A phenylalanine on a strand, just past a loop where lysines flank a proline and a threonine, is the landmark of this site on the DUF3718 domain-containing protein from Rheinheimera. The binder is a nanobody. All structures and binding outcomes here are predictions, with no measurements behind them.

Target sequence: MLKSLSLFGIAALLCSYNAAAQQPVLVSLSENSHVCNTEAEIARLAENEQLQEMAKALVEIKPTKYCFILPHAPSVAKLEHKAGYIKFNYKSQILYTFHKYVIATTVAANNP

Starting nanobody: QLQLVESGGGLVQAGGSMRLSCAASRNFDFPYAGWHRQAPGKQRELVAKIVFVVTVYADSVKGRFTISRDNTKNTVYLQMNSLKVEDTAVYYCAAYDYDDDALYWGQGTQVTVSS

Predicted structure:
């Protein structure tokens, strides 16, 4: 008799925790990040660091069809982590930037 | 080739609000779009621009005007609040098409702010 009520209460708490696990992961971007609006473009640039540096210099002069400089250091909702870049949501737009513009929140342990 | 059509202008009392719309004649993304205005006897000046998610405003309109867009409607908006008589002008929409390497302009819409 008392056992069935306890089991329902526990199940309700577990369901609530599962729903909350879908909250967005927030990360900070550094100032003047190189951002693109297509995965194809960011992935192309991610394969070659010299190409990234040249592309950034061009975009700093004038935004391109796919890429721009984001002048502020916002908090953004990280959606995916890829080998050379992240996918994120900012101001209701799906955008991409390189790892070097993501401010790391994890500190490497000294003497692990 | 790309045609831009402004709407929403007209007569409004000082302190009032008005929203301008700029619709594109064909479906495309607007990486760059902006609003300019030209008052009688003055040169055309930038009012607001949006490039991807980055917005820039003229100092004279900061805090009163907001540029936004709706990509599902291929439309750019200018929300104008706390209007002043000095906001009276013809307002022009502009968009840059990177495939054409060309800046396109609308024909303009008159905004008149009465005291």
């Amino acid at each position: 008799m008392l056992k069935s009520l306890s089991l329902f209460g526990i199940a309700a708490l577990l369901c609530s925790y599962n729903a909350a696990a879908q909250q967005p992961v927030l990360v900070s971007l550094s100032e003047n990040s190189h951002v693109c609006n297509t995965e194809a473009e960011i992935a192309r640039l991610a394969e070659n660091e010299q190409l990234q540096e040249m592309a950034k210099a061009l975009v700093e002069i004038k935004p391109t069809k796919y890429c721009f400089i984001l002048p502020h250091a916002p908090s953004v909702a990280k959606l995916e982590h890829k080998a050379g870049y992240i996918k994120f949501n900012y101001k209701s737009q799906i955008l991409y930037t390189f790892h070097k513009y993501v401010i790391a929140t994890t500190v490497a342990a000294n003497n692990p | 080739q790309l045609q831009l059509v402004e709407s929403g202008g007209g007569l409004v009392q000082a302190g009032g609000s008005m929203r301008l719309s700029c619709a594109a004649s064909r479906n495309f993304d607007f990486p760059y779009a902006g609003w300019h205005r030209q008052a009688p006897g003055k040169q055309r000046e930038l009012v607001a621009k949006i490039v991807f998610v980055v917005t820039v405003y003229a100092d004279s309109v900061k805090g009163r005007f907001t540029i936004s867009r709706d990509n599902t409607k291929n439309t750019v908006y200018l929300q104008m609040n706390s209007l002043k008589v000095e906001d009276t002008a013809v307002y022009y929409c502009a968009a840059y098409d990177y495939d054409d390497d060309a800046l396109y302009w609308g024909q303009g819409t008159q905004v008149t702010v009465s005291s």

Numbering is sequential along each chain, not an antibody scheme. That phenylalanine is target F68, and the binder's CDR2 meets it with F52, V53 and V54. CDR3 lies against the target loop from K62 to K65, where binder D99 starts with a salt bridge to K65. Each variant is one swap on the best design so far.

The first swap is P31I in CDR1, where the proline only grazes target K65. The calculation favors it, and I31 is carried forward. Isoleucine also just brushes K65, but binder Y32 now meets target P63, binder V54 reaches target L70, and binder Y98 hydrogen bonds to the target's T64 backbone. Removing the rigid proline may let the loops settle differently.

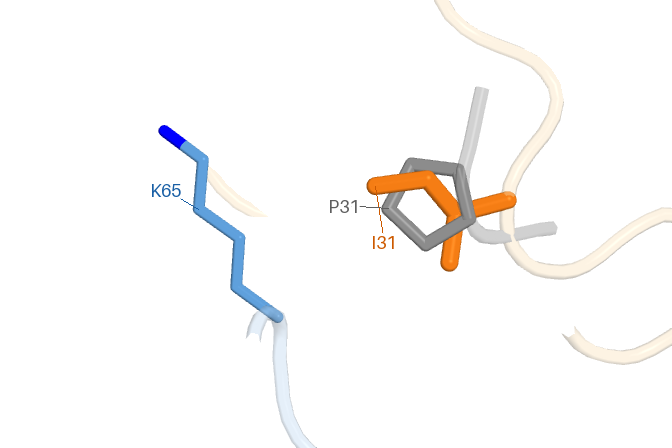
P31I beside target K65, with the old side chain gray, the new one orange and the target blue. Each close-up shows one of several predicted models, with close polar atoms joined by dashes; a bond that most other predictions lack is treated as absent in the text.

Y98I replaces a CDR3 tyrosine that lies along target P63, T64 and K65 and hydrogen bonds to the backbone of P63 and T64. The predicted loss is large. No reliable binding mode emerges, plausibly because isoleucine offers neither a flat ring nor a hydroxyl.

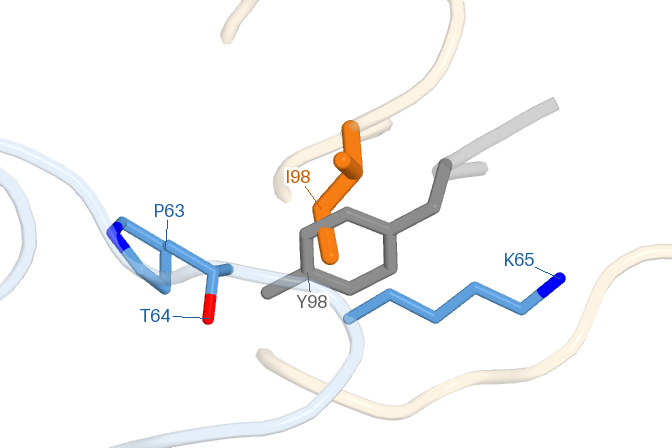
Y98I with target P63, T64 and K65.

F52I changes the CDR2 ring that nestles among target N37, K65, Y66, C67 and F68. This variant badly underperforms in silico and cannot be placed with confidence. A shorter, branched side chain probably fails to span that surface, despite being hydrophobic.

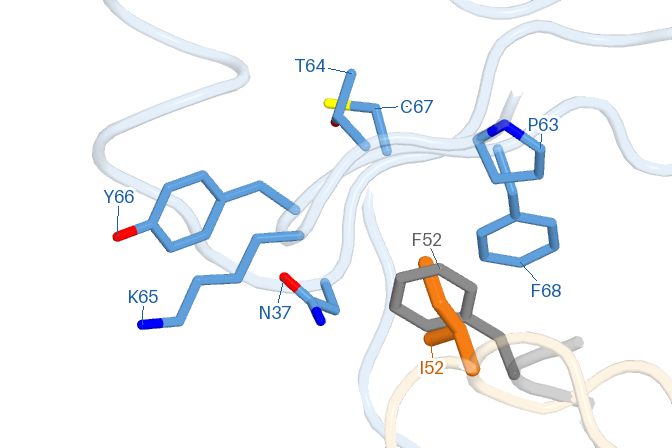
F52I with target N37 and P63 through F68.

Y98D puts an acid in place of the tyrosine covering target P63 through K65. It is strongly disfavored by the calculation, and the pose is uncertain. Any attraction to nearby lysines apparently cannot replace the ring's packing and reach.

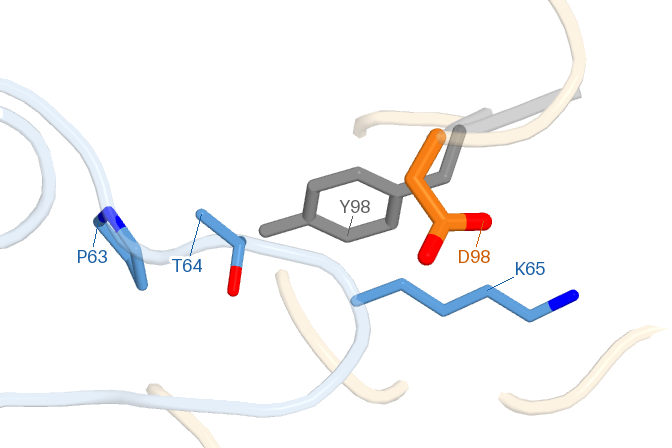
Y98D overlaid on the earlier pose, with target P63, T64 and K65.

Y96W enlarges a CDR3 residue that hydrogen bonds to target K62. The result is a better predicted binder, so W96 joins I31. Tryptophan rests against K62 without that bond, and binder Y98 loses its bond to target T64. The broad indole may compensate by covering the lysine's hydrocarbon stem.

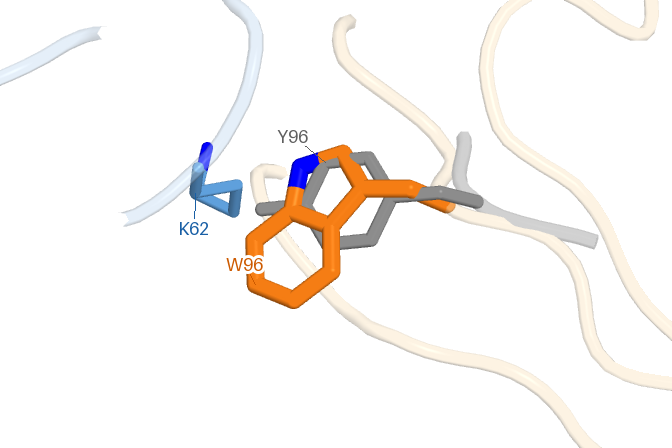
Y96W beside target K62.

F52N puts a small amide where the ring contacts target N37 and K65 through F68. A large predicted loss follows, with no dependable pose. Asparagine is probably too short and polar to fill the space.

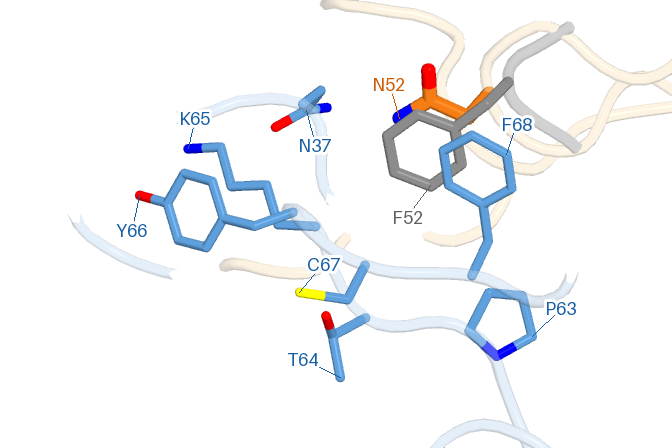
F52N with target N37 and P63 through F68.

F52S exchanges the same ring, seated by target Y66, C67 and F68, for serine. It is a far poorer predicted binder. Its placement is unresolved, and I suspect the tiny side chain leaves most of this patch uncovered.

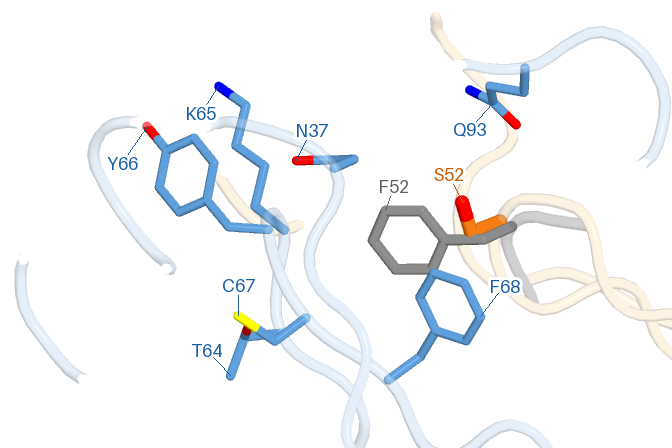
F52S with target N37, T64 through F68, and Q93.

In CDR1, Y32E replaces a tyrosine resting on target K62 and P63. The calculation disfavors it. Glutamate loses P63 and hardly reaches K62, forming no salt bridge, so the swap seems to surrender packing for little return.

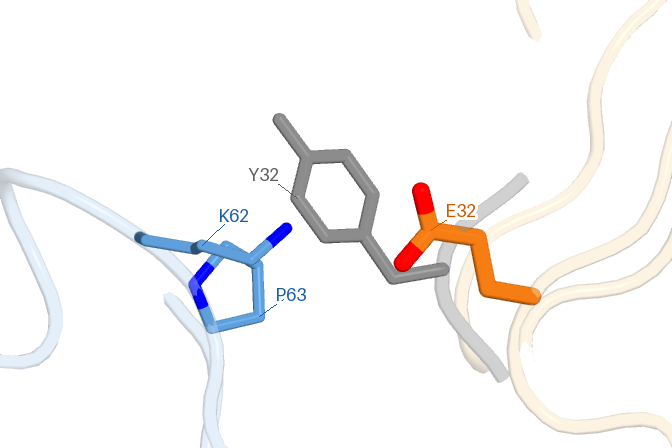
Y32E with target K62 and P63.

Y98K brings a positive charge to the position that covers target P63 through K65 and bonds to the P63 backbone. It underperforms by a wide margin in silico. No convincing complex forms, probably because the ring is gone, and repulsion from target lysines may add to the cost.

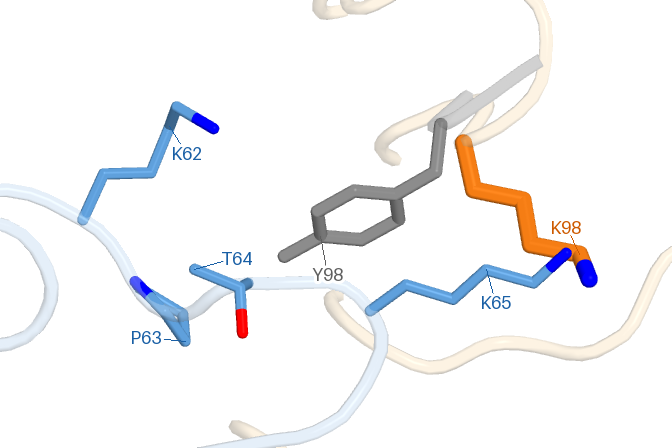
Y98K overlaid on the earlier pose, with target K62 through K65.

Y98F removes only the hydroxyl from the tyrosine bonded to target P63. The predicted loss is large. The ring still lies on P63, T64 and K65, but the hydrogen bond disappears. Binder W96 picks up target P63, while binder V51 and V54 lose target P63 and L70, respectively. This suggests that the hydroxyl helps position the wider interface.

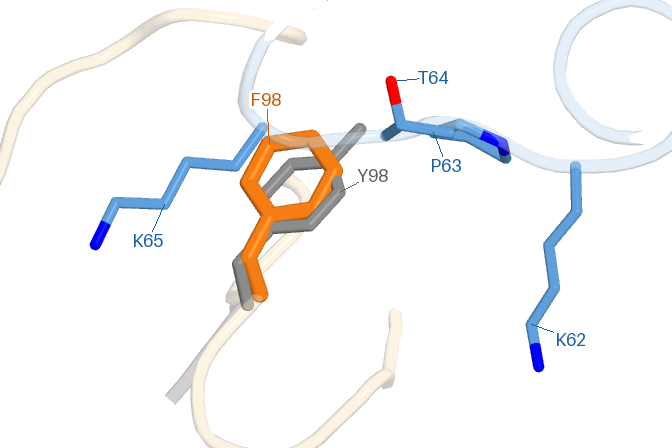
Y98F with target K62 through K65.

Y98R tries arginine in place of that tyrosine along target P63 through K65. The calculation strongly disfavors it and yields no trustworthy pose. Arginine can donate hydrogen bonds, but presumably not with tyrosine's geometry.

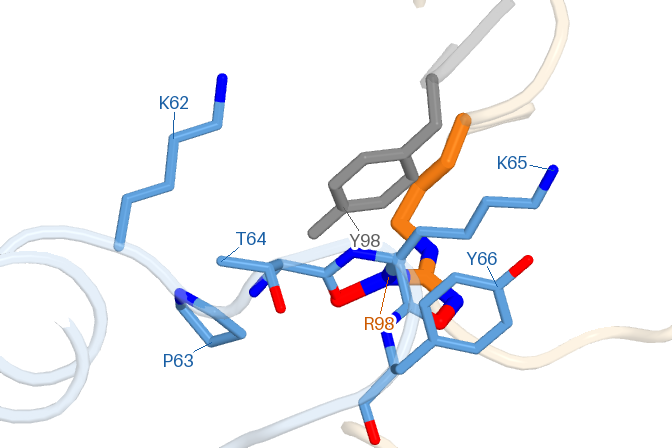
Y98R with target K62 through Y66.

F52E introduces an acid where phenylalanine touches target N37 and K65 through F68. This is a much poorer predicted binder, with no settled orientation. Losing the ring and partly burying a charge probably outweigh any pull toward K65.

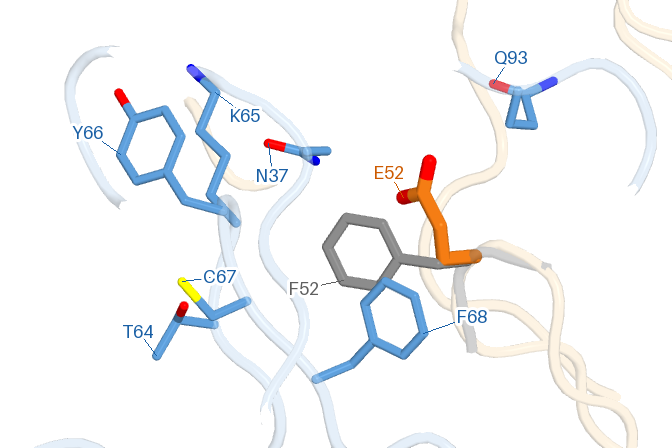
F52E with target N37, T64 through F68, and Q93.

V51Y enlarges a CDR2 valine whose contact is target P63. It brings a predicted gain, and Y51 is kept alongside I31 and W96. Tyrosine holds P63 and extends to F68, so it likely helps by bridging the target's loop and strand.

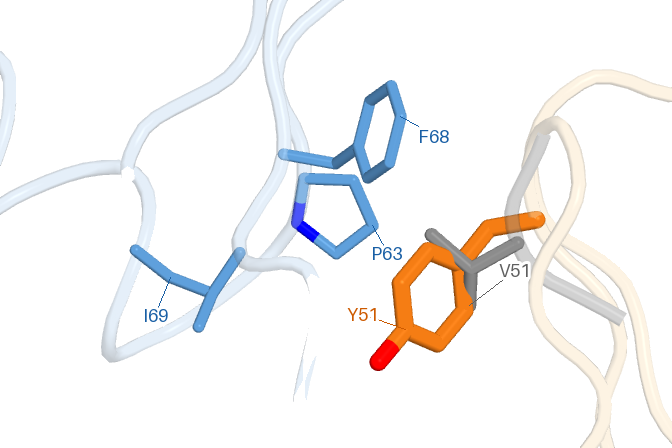
V51Y with target P63, F68 and I69.

W96S shrinks the side chain lying against target K62. The variant falls far behind the best design so far in silico. Serine only skims K62, binder Y32 loses that lysine, and binder F52 loses target N37 and Y66. New hydrogen bonds, from binder Y51 to the target's I69 backbone and from the binder's D101 backbone to K62, apparently cannot offset the lost packing.

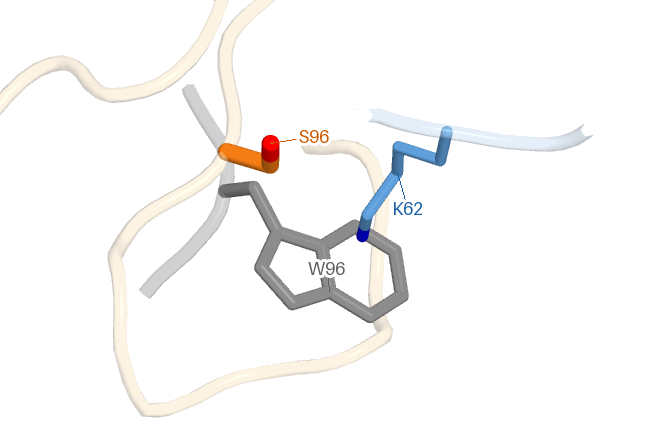
W96S beside target K62.

V54K alters the CDR2 valine that sits against target F68, L70 and P71. It is heavily disfavored by the calculation, leaving the binding mode in doubt. A long, charged side chain probably fits poorly on this nonpolar patch.

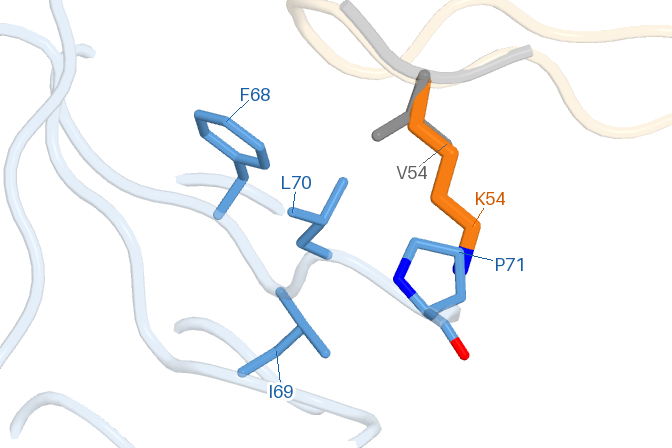
V54K overlaid on the earlier pose, with target F68 through P71.

F52N comes up again, now with Y51 present and the ring touching target P63 as well as N37 and K65 through F68. Again the predicted loss is large. This time there is a pose to inspect: asparagine retains only F68, although binder I31 gains contact with target K65. That supports lost coverage as the explanation.

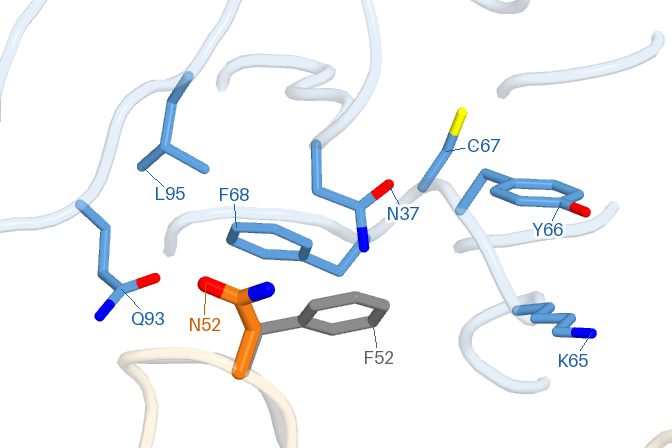
F52N with target N37, K65 through F68, Q93 and L95.

V54I adds a carbon to the valine on target F68, L70 and P71. It underperforms in silico. Isoleucine keeps the same partners and binder I31 gains target K65, so the contacts do not explain the result.

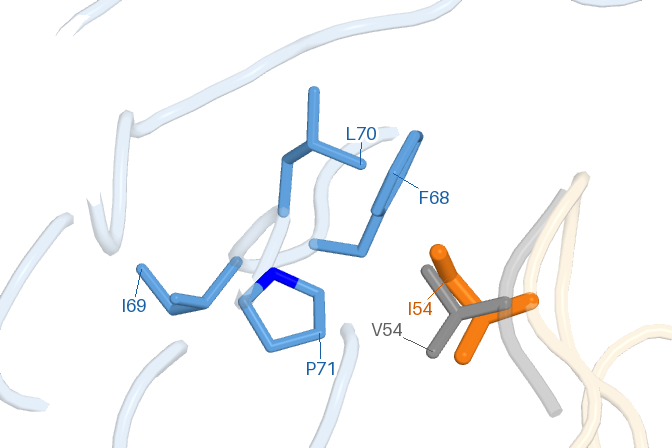
V54I with target F68 through P71.

W96L replaces the indole on target K62 with an aliphatic side chain. The outcome is a poorer predicted binder. Leucine still contacts K62, binder D101 forms a salt bridge to it, and binder I31 meets target K65, but binder Y32 loses K62. Leucine may supply only part of the cover that tryptophan gives.

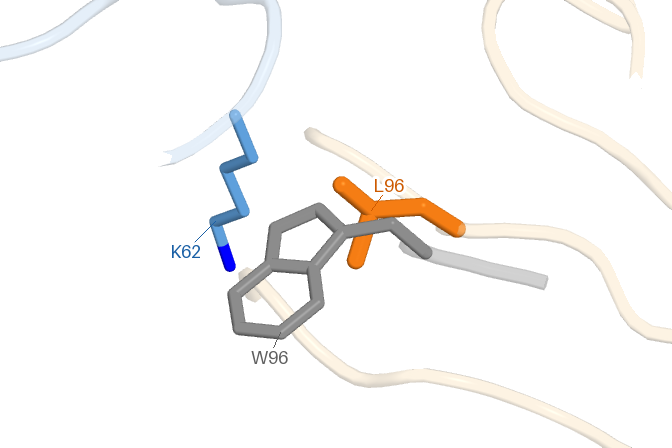
W96L beside target K62.

The best design overall combines P31I, Y96W and V51Y. It is a far better predicted binder than the start, and its interface is modelled with confidence.

Final sequence: QLQLVESGGGLVQAGGSMRLSCAASRNFDFIYAGWHRQAPGKQRELVAKIYFVVTVYADSVKGRFTISRDNTKNTVYLQMNSLKVEDTAVYYCAAWDYDDDALYWGQGTQVTVSS

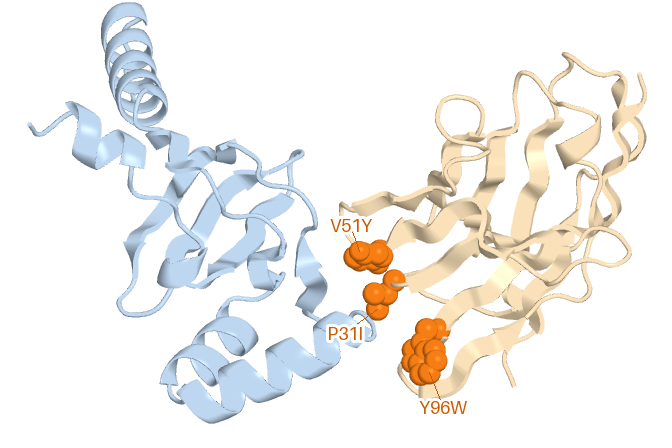
The final complex, with the target pale blue, the binder pale orange and the side chains changed by P31I, V51Y and Y96W as orange spheres.

For this target, the predictions favor aromatic cover over the loop and the adjoining strand. The binder's F52 spreads across target N37, P63 and K65 through F68, and its Y98 combines ring packing with a hydrogen bond to the P63 backbone. Every replacement tried at either position brings a large predicted loss. Tyrosine is favored at binder position 51, spanning target P63 and F68, as are tryptophan at 96 and tyrosine at 32 around target K62.

On the target's F68, L70 and P71 patch, the predictions prefer compact valine at binder position 54. Isoleucine is preferred to proline at 31, perhaps indirectly. Binder V53 contacts target F68, Y90, K91, Q93 and L95, but is never varied. The calculations argue against shrinking the interface aromatics, dropping the Y98 hydroxyl, enlarging V54, or trading packing for charge, even beside the target's lysines.